Student: The target is the RNA-binding protein KhpA, from unclassified Elusimicrobiota.

Target sequence: MKEAMCYLLNNLLEKREQAEIEYEEQGSISRFKIKVDPADRGKIIGKDGKIIRSLRNIFSIVGRKNNKKVFIEIV

Starting antibody Fv, numbered sequentially along each chain: VH: QVQLVESGPEMRKPGESLKISCKTSGYPSKLAVFAWVRQLPGKGLQWMGIILPFFSLTRYHPSVQGHVTMSTDSSLTTAYLQWSSLKASDTGIYYCARGDIFEALPNGGPSWGQGTLVTVSS VL: DIQLTQSPDSLAVSLGERATINCKSSQSLLDDQDDYYFLAWYQHKSGQPPKLLFFWASTRASGVSDRFSGSGSGTDFTLTIDNLQAEDVALYYCQHTFEFPRNFGQGTKLEIK

In silico complex, binder last:
């Protein structure tokens, strides 16, 4: 899952080298904590939250395939 | 705007095979998402399934699981729906839909094919 | 699987009046993280592909008239068409996008009275 997120963010971000992705698994929970350059934050959120909601939806579906509940936080 | 063109109408007998296609006019995308939706005679719309190639994920509605196969070409510009053995109850109109992962839209996105009429009768 | 039940199955409404279509899901469609609902609305006219009207219950899709509105929460959702026009004659469907399978409701036929 972390590699997939990295690929997707590389398609969104301008300052990719400033992106930090923390990924943790504990039991049935998977957590992403994503820190990006402030100039790129709007790109991950998207208009009306469209991008971040899309990411949360897709990763929730993928996580269920692996019996994981996925949380994505933009710090 | 991506345009989707589905293959033409098909007439078959029960037990025959069939593969229909949905071709995009847009760029190949590793992030493409395809879905199929059908309308059977006298029925409403039915979601059949979705393909997310980036995640190697294909999910079918239980009513068609094991009866149909969904696939794409290697360039991710064409989606396919196929039957190894058609039934008369497969008669209907089959729509494809396409978008990308960043679109939180139902069925993968806003682009739809024009529909393919499939007629299965003796 | 999540099931959607629409009501009514059909309705006839005079031109210029308001049409109301309801959709009830068998379980909550609430997103845990963002407080929005995984519910979409479609218009389907004969000879055309389905047209997305709303997603996340109340977010209008591009090119959709402001005469249409989507609302609701939890398990109960509503599509409203104000100032009904002849061009609005169609079948209308709700669809959830909470999980797979992404079932549609059974549809509602809208006609001019």
């Amino acid at each position: 899952m972390k590699e997939a997120m990295c690929y997707l963010l590389n398609n969104l971000l301008e300052k990719r080298e400033q992106a930090e992705i923390e990924y943790e698994e504990q039991g049935s929970i998977s957590r992403f904590k994503i820190k990006v350059d402030p100039a790129d934050r709007g790109k991950i959120i998207g208009k009306d939250g469209k991008i971040i909601r899309s990411l949360r939806n897709i990763f929730s579906i993928v996580g269920r395939k692996n019996n994981k509940k996925v949380f994505i936080e933009i710090v | 705007q991506v345009q989707l063109v589905e293959s033409g109408p098909e007439m078959r007998k029960p037990g025959e095979s069939l593969k229909i296609s949905c071709k995009t006019s847009g760029y190949p995308s590793k992030l493409a998402v395809f879905a199929w939706v059908r309308q059977l005679p006298g029925k409403g719309l039915q979601w059949m399934g979705i393909i997310l190639p980036f995640f190697s994920l294909t999910r079918y509605h239980p009513s068609v699981q094991g009866h149909v196969t969904m696939s794409t070409d290697s360039s991710l510009t064409t989606a396919y729906l196929q039957w190894s053995s058609l039934k008369a109850s497969d008669t209907g109109i089959y729509y494809c839909a396409r978008g990308d992962i960043f679109e939180a839209l139902p069925n993968g996105g806003p682009s739809w094919g024009q529909g393919t009429l499939v007629t299965v009768s003796s | 699987d999540i099931q959607l039940t629409q009501s009514p199955d059909s309705l006839a409404v005079s031109l210029g009046e308001r049409a109301t279509i309801n959709c009830k899901s068998s379980q909550s469609l609430l997103d845990d993280q963002d407080d929005y609902y995984f519910l979409a609305w479609y218009q389907h006219k004969s000879g055309q592909p389905p047209k997305l009207l709303f997603f996340w219950a109340s977010t209008r899709a591009s090119g959709v008239s402001d005469r249409f509105s989507g609302s609701g929460s939890g398990t109960d959702f509503t599509l409203t068409i104000d100032n009904l026009q002849a061009e609005d004659v169609a079948l209308y469907y709700c669809q959830h996008t909470f999980e797979f399978p992404r079932n549609f409701g059974q549809g509602t036929k809208l006609e001019i009275k």

Tutor: Every structure and every effect on binding here comes from computation rather than experiment.

Student: What does heavy-chain L31->I + F55->W do?

Tutor: It underperforms in silico, so the starting design remains the template, our best so far. I31 keeps the target's Y7 and L8 but loses N11. W55 reaches target A4 but gives up I58, so the larger ring may fit this hydrophobic patch less well.

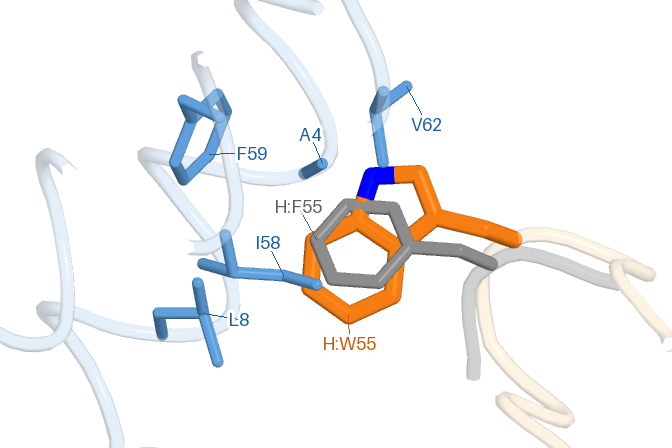
Heavy-chain F55->W near target A4, I58, F59 and V62, with the old side chain gray, the new orange and target residues blue. Throughout, dashed lines are the polar contacts of just the one model drawn; a bond that most other predictions lack is treated as absent in the text.

Student: And light-chain D31->F + F38->L?

Tutor: Computed binding goes up, making this the template. D31 had no stable contact, whereas F31 lies against target R56, N57 and S60. That added surface plausibly outweighs L38's looser contact with N57 and a lost hydrogen bond there.

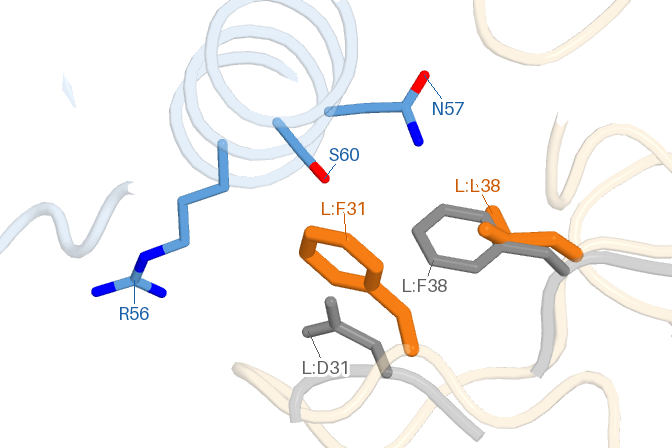
Light-chain D31->F + F38->L with target R56, N57 and S60.

Student: What about heavy-chain F102->R + light-chain Q33->M?

Tutor: The pair is predicted to impair binding. F102 touched target L8, L12, I51 and L55; arginine retains only L12. Methionine stays against target F71 but, lacking glutamine's amide, loses the hydrogen bond to V70's backbone, along with the R56 contact. Either mutation could be responsible.

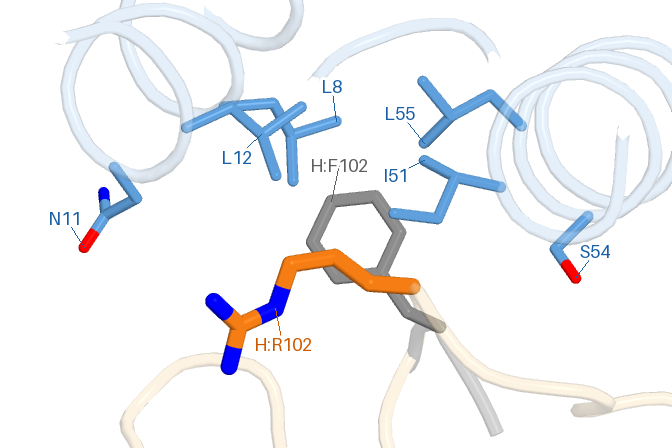
Heavy-chain F102->R among target L8, L12, I51 and L55.

Student: How does light-chain Y36->I + F100->V fare?

Tutor: It outperforms the template in silico and replaces it. I36 still meets target R53, without tyrosine's hydrogen bond to its backbone, and V100 still meets I61. Heavy-chain L52 and L57 gain hydrophobic contacts, so the smaller side chains may let neighboring loops settle closer.

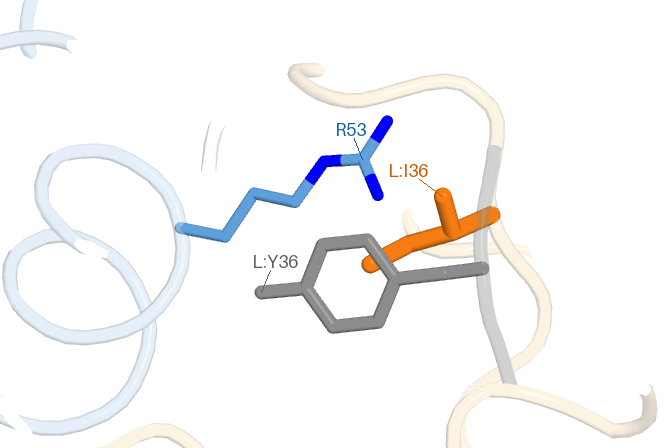
Light-chain Y36->I beside target R53.

Student: Next is heavy-chain L52->F + S56->Y with light-chain F31->L + D34->Y.

Tutor: Computed binding goes down sharply, and the antibody docks differently. Light-chain 31 and 34 leave target R56 for C6 and for K2 and E3, respectively, sacrificing D34's salt bridge. Heavy-chain 52 moves from target I61 to N11, and Y56 meets K50. With so much rearranged, no single cause stands out.

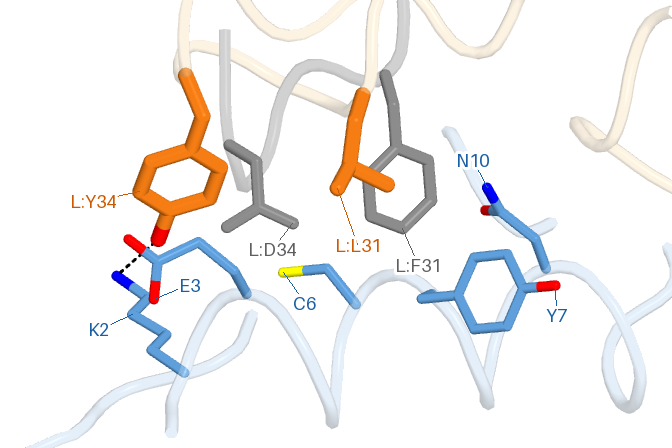
Light-chain D34->Y + F31->L near target K2, E3 and C6, with the old binder overlaid on the new pose.

Student: What happens with heavy-chain F54->L + L57->F?

Tutor: This is predicted to improve binding and becomes the template. Both positions keep their target partners: A4, Y7 and L8 for 54, and I61, V62 and K65 for 57. Perhaps the exchanged shapes fit these helical surfaces better.

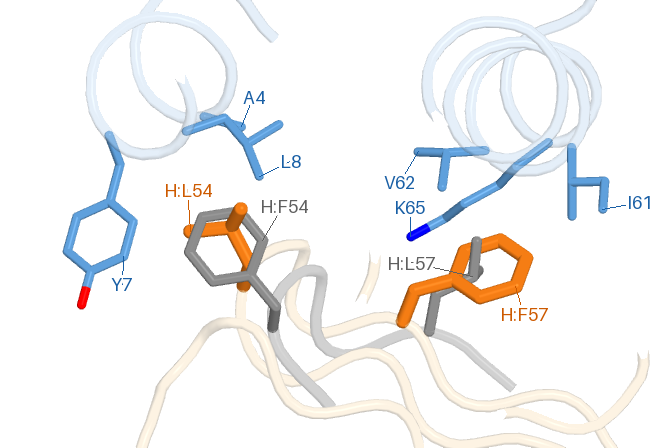
Heavy-chain F54->L + L57->F with target A4, Y7, L8, I61, V62 and K65.

Student: And heavy-chain L31->F + F55->Y?

Tutor: It underperforms badly in silico. Both residues keep the same partners, so contacts don't explain it. The ring at 31 might crowd target Y7 and L8, or tyrosine's hydroxyl might be costly to bury beside I58, F59 and V62.

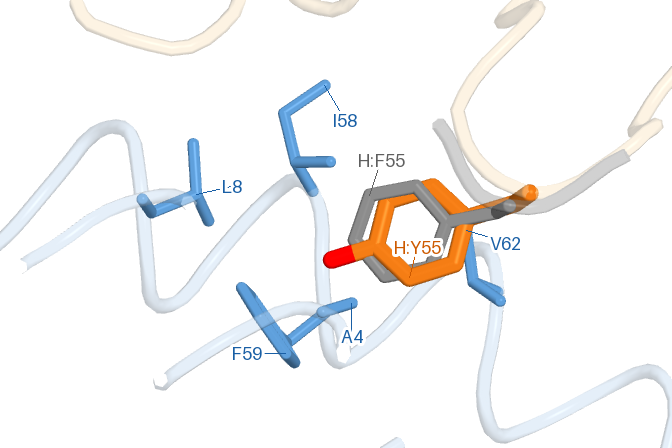
Heavy-chain F55->Y among target A4, I58, F59 and V62.

Student: What of heavy-chain L54->W + light-chain D34->Q?

Tutor: Computed binding goes down a long way. W54 loses target A4, and heavy-chain F57 and F102 also shed hydrophobic contacts, suggesting that tryptophan is too bulky here. Neutral Q34 touches target R56 but cannot form a salt bridge.

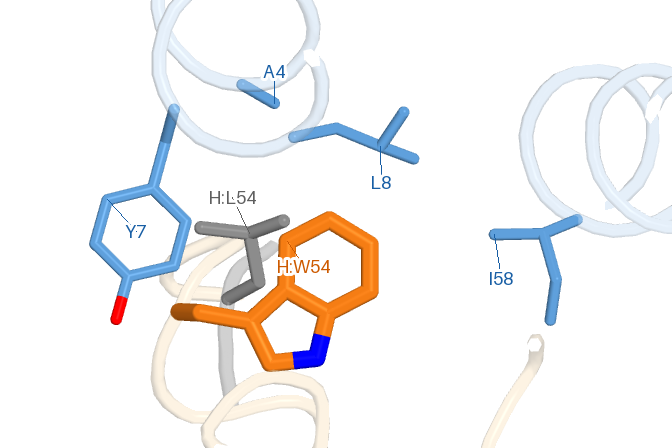
Heavy-chain L54->W near target A4, Y7 and L8.

Student: Suppose we take heavy-chain L54->H + F57->Y.

Tutor: That is predicted to impair binding severely. Histidine keeps only target Y7, abandoning A4 and L8, which probably prefer a nonpolar partner. Y57 retains phenylalanine's contacts, though its hydroxyl could also carry a cost.

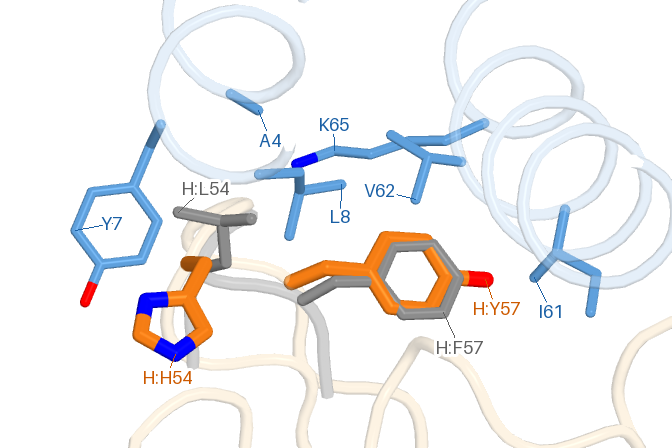
Heavy-chain F57->Y + L54->H with target A4, Y7, L8, I61, V62 and K65.

Student: How about heavy-chain F57->I with light-chain F31->N + F98->G?

Tutor: Computed binding is essentially unchanged, so the template stays. I57 loses target I61, N31 lets go of R56 and S60, and G98 drops a marginal contact with R64. New contacts may compensate, including a hydrogen bond from heavy-chain R59 to the target's I61 backbone.

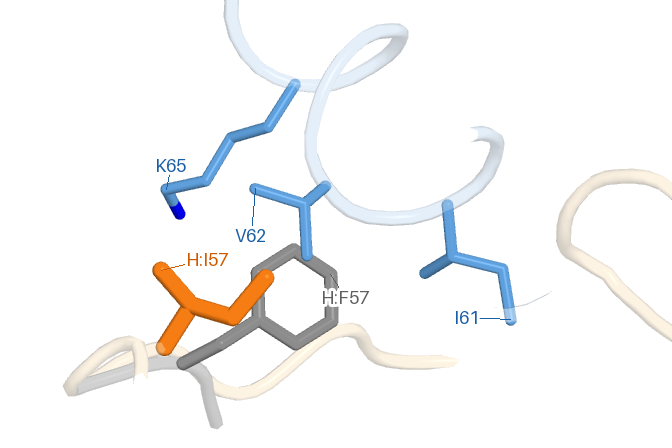
Heavy-chain F57->I beside target I61, V62 and K65.

Student: And heavy-chain F102->D + A104->K?

Tutor: It ties with the template in silico and isn't kept. D102 holds only L12 of the target's hydrophobic cluster, while K104 trades a backbone hydrogen bond to S54 for a faint L12 contact. Heavy-chain I101's backbone bonds to S54 instead. Apparently the ring at 102 is dispensable.

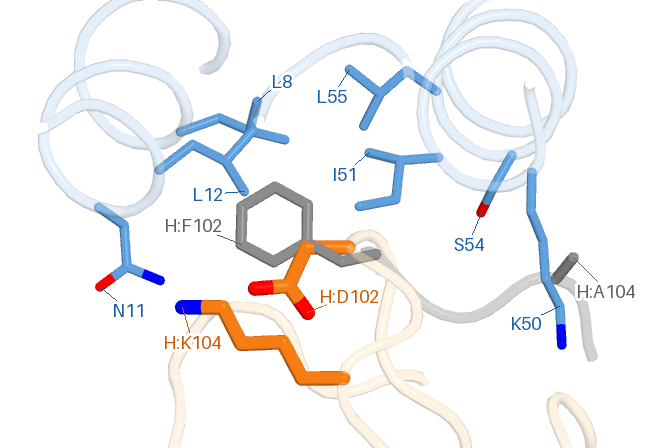
Heavy-chain F102->D + A104->K near target L8, L12, I51, S54 and L55.

Student: What comes of heavy-chain R59->H with light-chain D34->K + F55->Y?

Tutor: Predicted binding holds about level, leaving the template in place. H59 removes a positive charge near target K65, and light-chain Y55 hydrogen-bonds to K50. K34 loses target R53 and R56, but light-chain D32 takes over the R56 salt bridge, which may cushion the charge reversal.

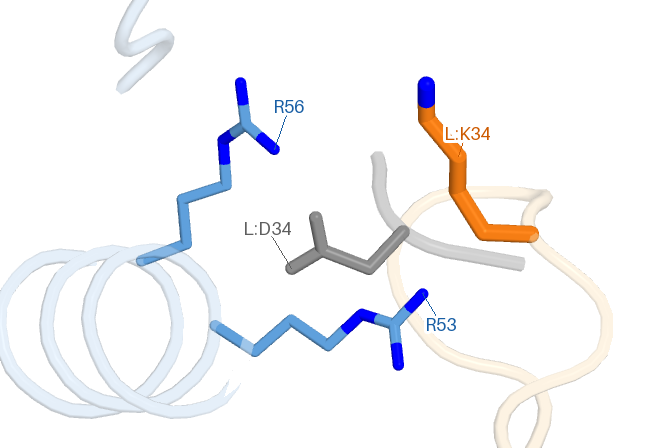
Light-chain D34->K near target R53 and R56.

Student: And heavy-chain F57->L + light-chain D34->L?

Tutor: Computed binding goes down steeply, and the complex is too uncertain for its contacts to be read. Earlier templates had L57, so suspicion leans toward replacing the salt-bridging aspartate with leucine beside target R53 and R56, though this round doesn't isolate that.

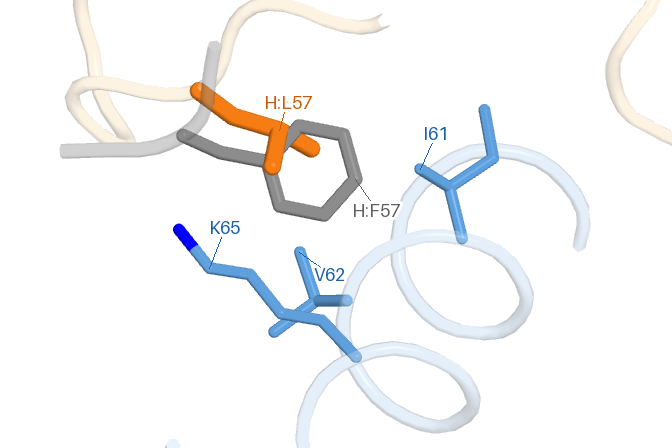
Heavy-chain F57->L near target I61, V62 and K65.

Student: What about heavy-chain F55->D with light-chain F31->P + I36->F?

Tutor: In silico it underperforms by a wide margin. D55 loses target A4, I58, F59 and V62, a patch that offers a carboxylate little. P31 loses R56 and S60, while F36 stays against R53. Round ten tolerated losing the ring at 31, which points toward D55, although proline could also distort its loop.

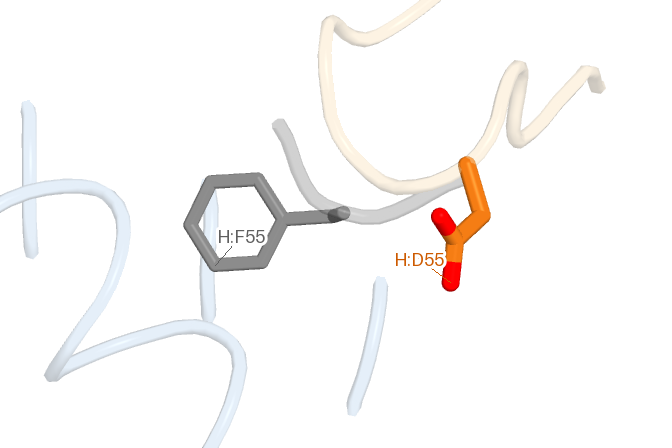
Heavy-chain F55->D, with the old binder overlaid on the new pose and no target residue close enough to draw.

Student: How does heavy-chain P106->G with light-chain F98->Y + E99->D do?

Tutor: Computed binding goes up, and we have a new template. Light-chain 98 and 99 previously only grazed target R64. Now Y98 rests against it, with a backbone hydrogen bond, and D99 forms salt bridges with R64 and K65. That charge pairing plausibly helps. Heavy-chain 106 makes no lasting contact either way.

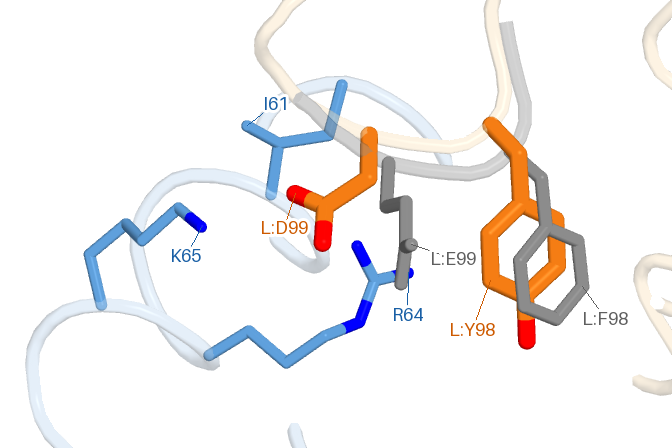
Light-chain E99->D + F98->Y with target I61, R64 and K65.

Student: And heavy-chain L52->W + light-chain L38->Y?

Tutor: These are predicted to impair binding greatly. W52 extends from target I58 to I61 and V62, and Y38 presses closer to N57. However, light-chain D34 loses its R56 salt bridge and T97 its backbone hydrogen bond to N57. The added bulk may displace those polar contacts.

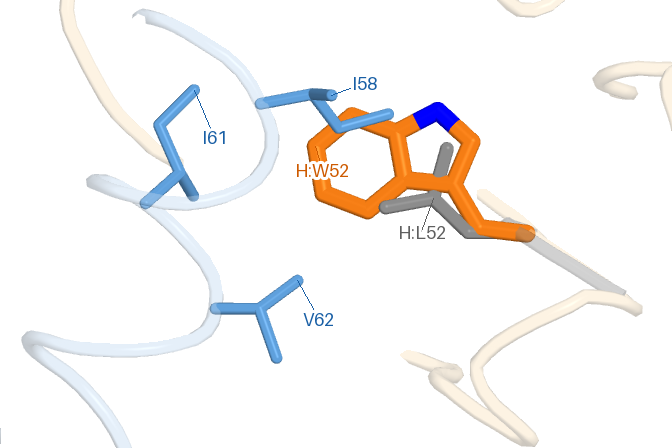
Heavy-chain L52->W against target I58, I61 and V62.

Student: What does heavy-chain L31->S + V33->I + F102->L + A104->G give?

Tutor: It outperforms the template in silico and is carried forward. I33 newly reaches target I58, while L102 keeps L8 and L12 and exchanges I51 and L55 for N11. S31 largely withdraws from Y7, L8 and N11, and G104 skims the helix around S54. Smaller side chains may ease the fit, but the credit can't be divided.

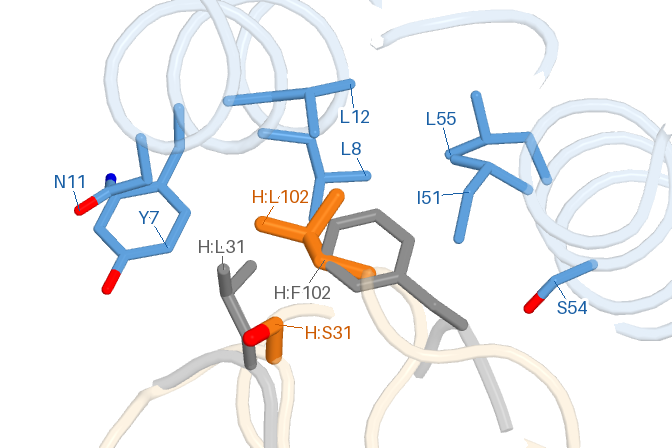
Heavy-chain F102->L + L31->S near target Y7, L8, N11, L12, I51 and L55.

Student: Which design is best overall?

Tutor: That last one, which far outperforms the start in silico and has a confidently modelled interface.

Final sequence: VH: QVQLVESGPEMRKPGESLKISCKTSGYPSKSAIFAWVRQLPGKGLQWMGIILPLFSFTRYHPSVQGHVTMSTDSSLTTAYLQWSSLKASDTGIYYCARGDILEGLGNGGPSWGQGTLVTVSS VL: DIQLTQSPDSLAVSLGERATINCKSSQSLLFDQDDIYLLAWYQHKSGQPPKLLFFWASTRASGVSDRFSGSGSGTDFTLTIDNLQAEDVALYYCQHTYDVPRNFGQGTKLEIK

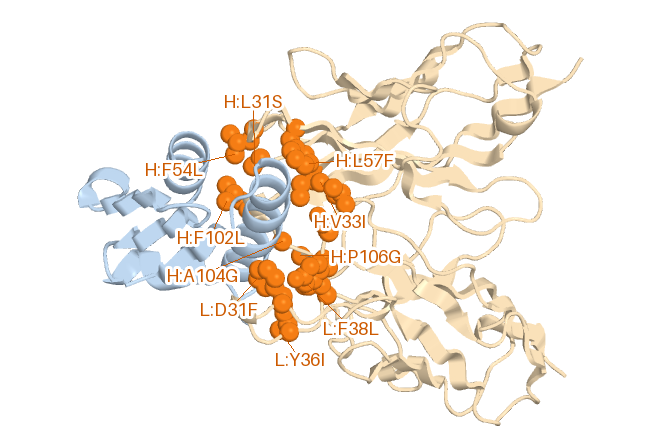
The final complex, with the target pale blue, the binder pale orange and side chains that differ from the start as orange spheres.

Student: So what does this target want?

Tutor: The predictions favor moderately sized hydrophobic heavy-chain residues against its helices: L54 at A4, Y7 and L8; F55 at I58, F59 and V62; F57 at I61 and V62; and I33, L52 and I101 around I58. Leucine suits heavy-chain 102, though that position is more forgiving.

On the light chain, they favor acids facing the target's basic residues, D34 at R56 and D99 at R64 and K65, plus Q33's amide for the V70 and I72 backbone. F31 and Y98 add contact surface, while I36, L38 and V100 work without rings.

They argue against aromatic bulk at heavy-chain 52, tryptophan or polar groups at heavy-chain 54 and 55, and leaving target R56 without an acidic partner. Because the mutations came in groups, each single-position preference remains an inference.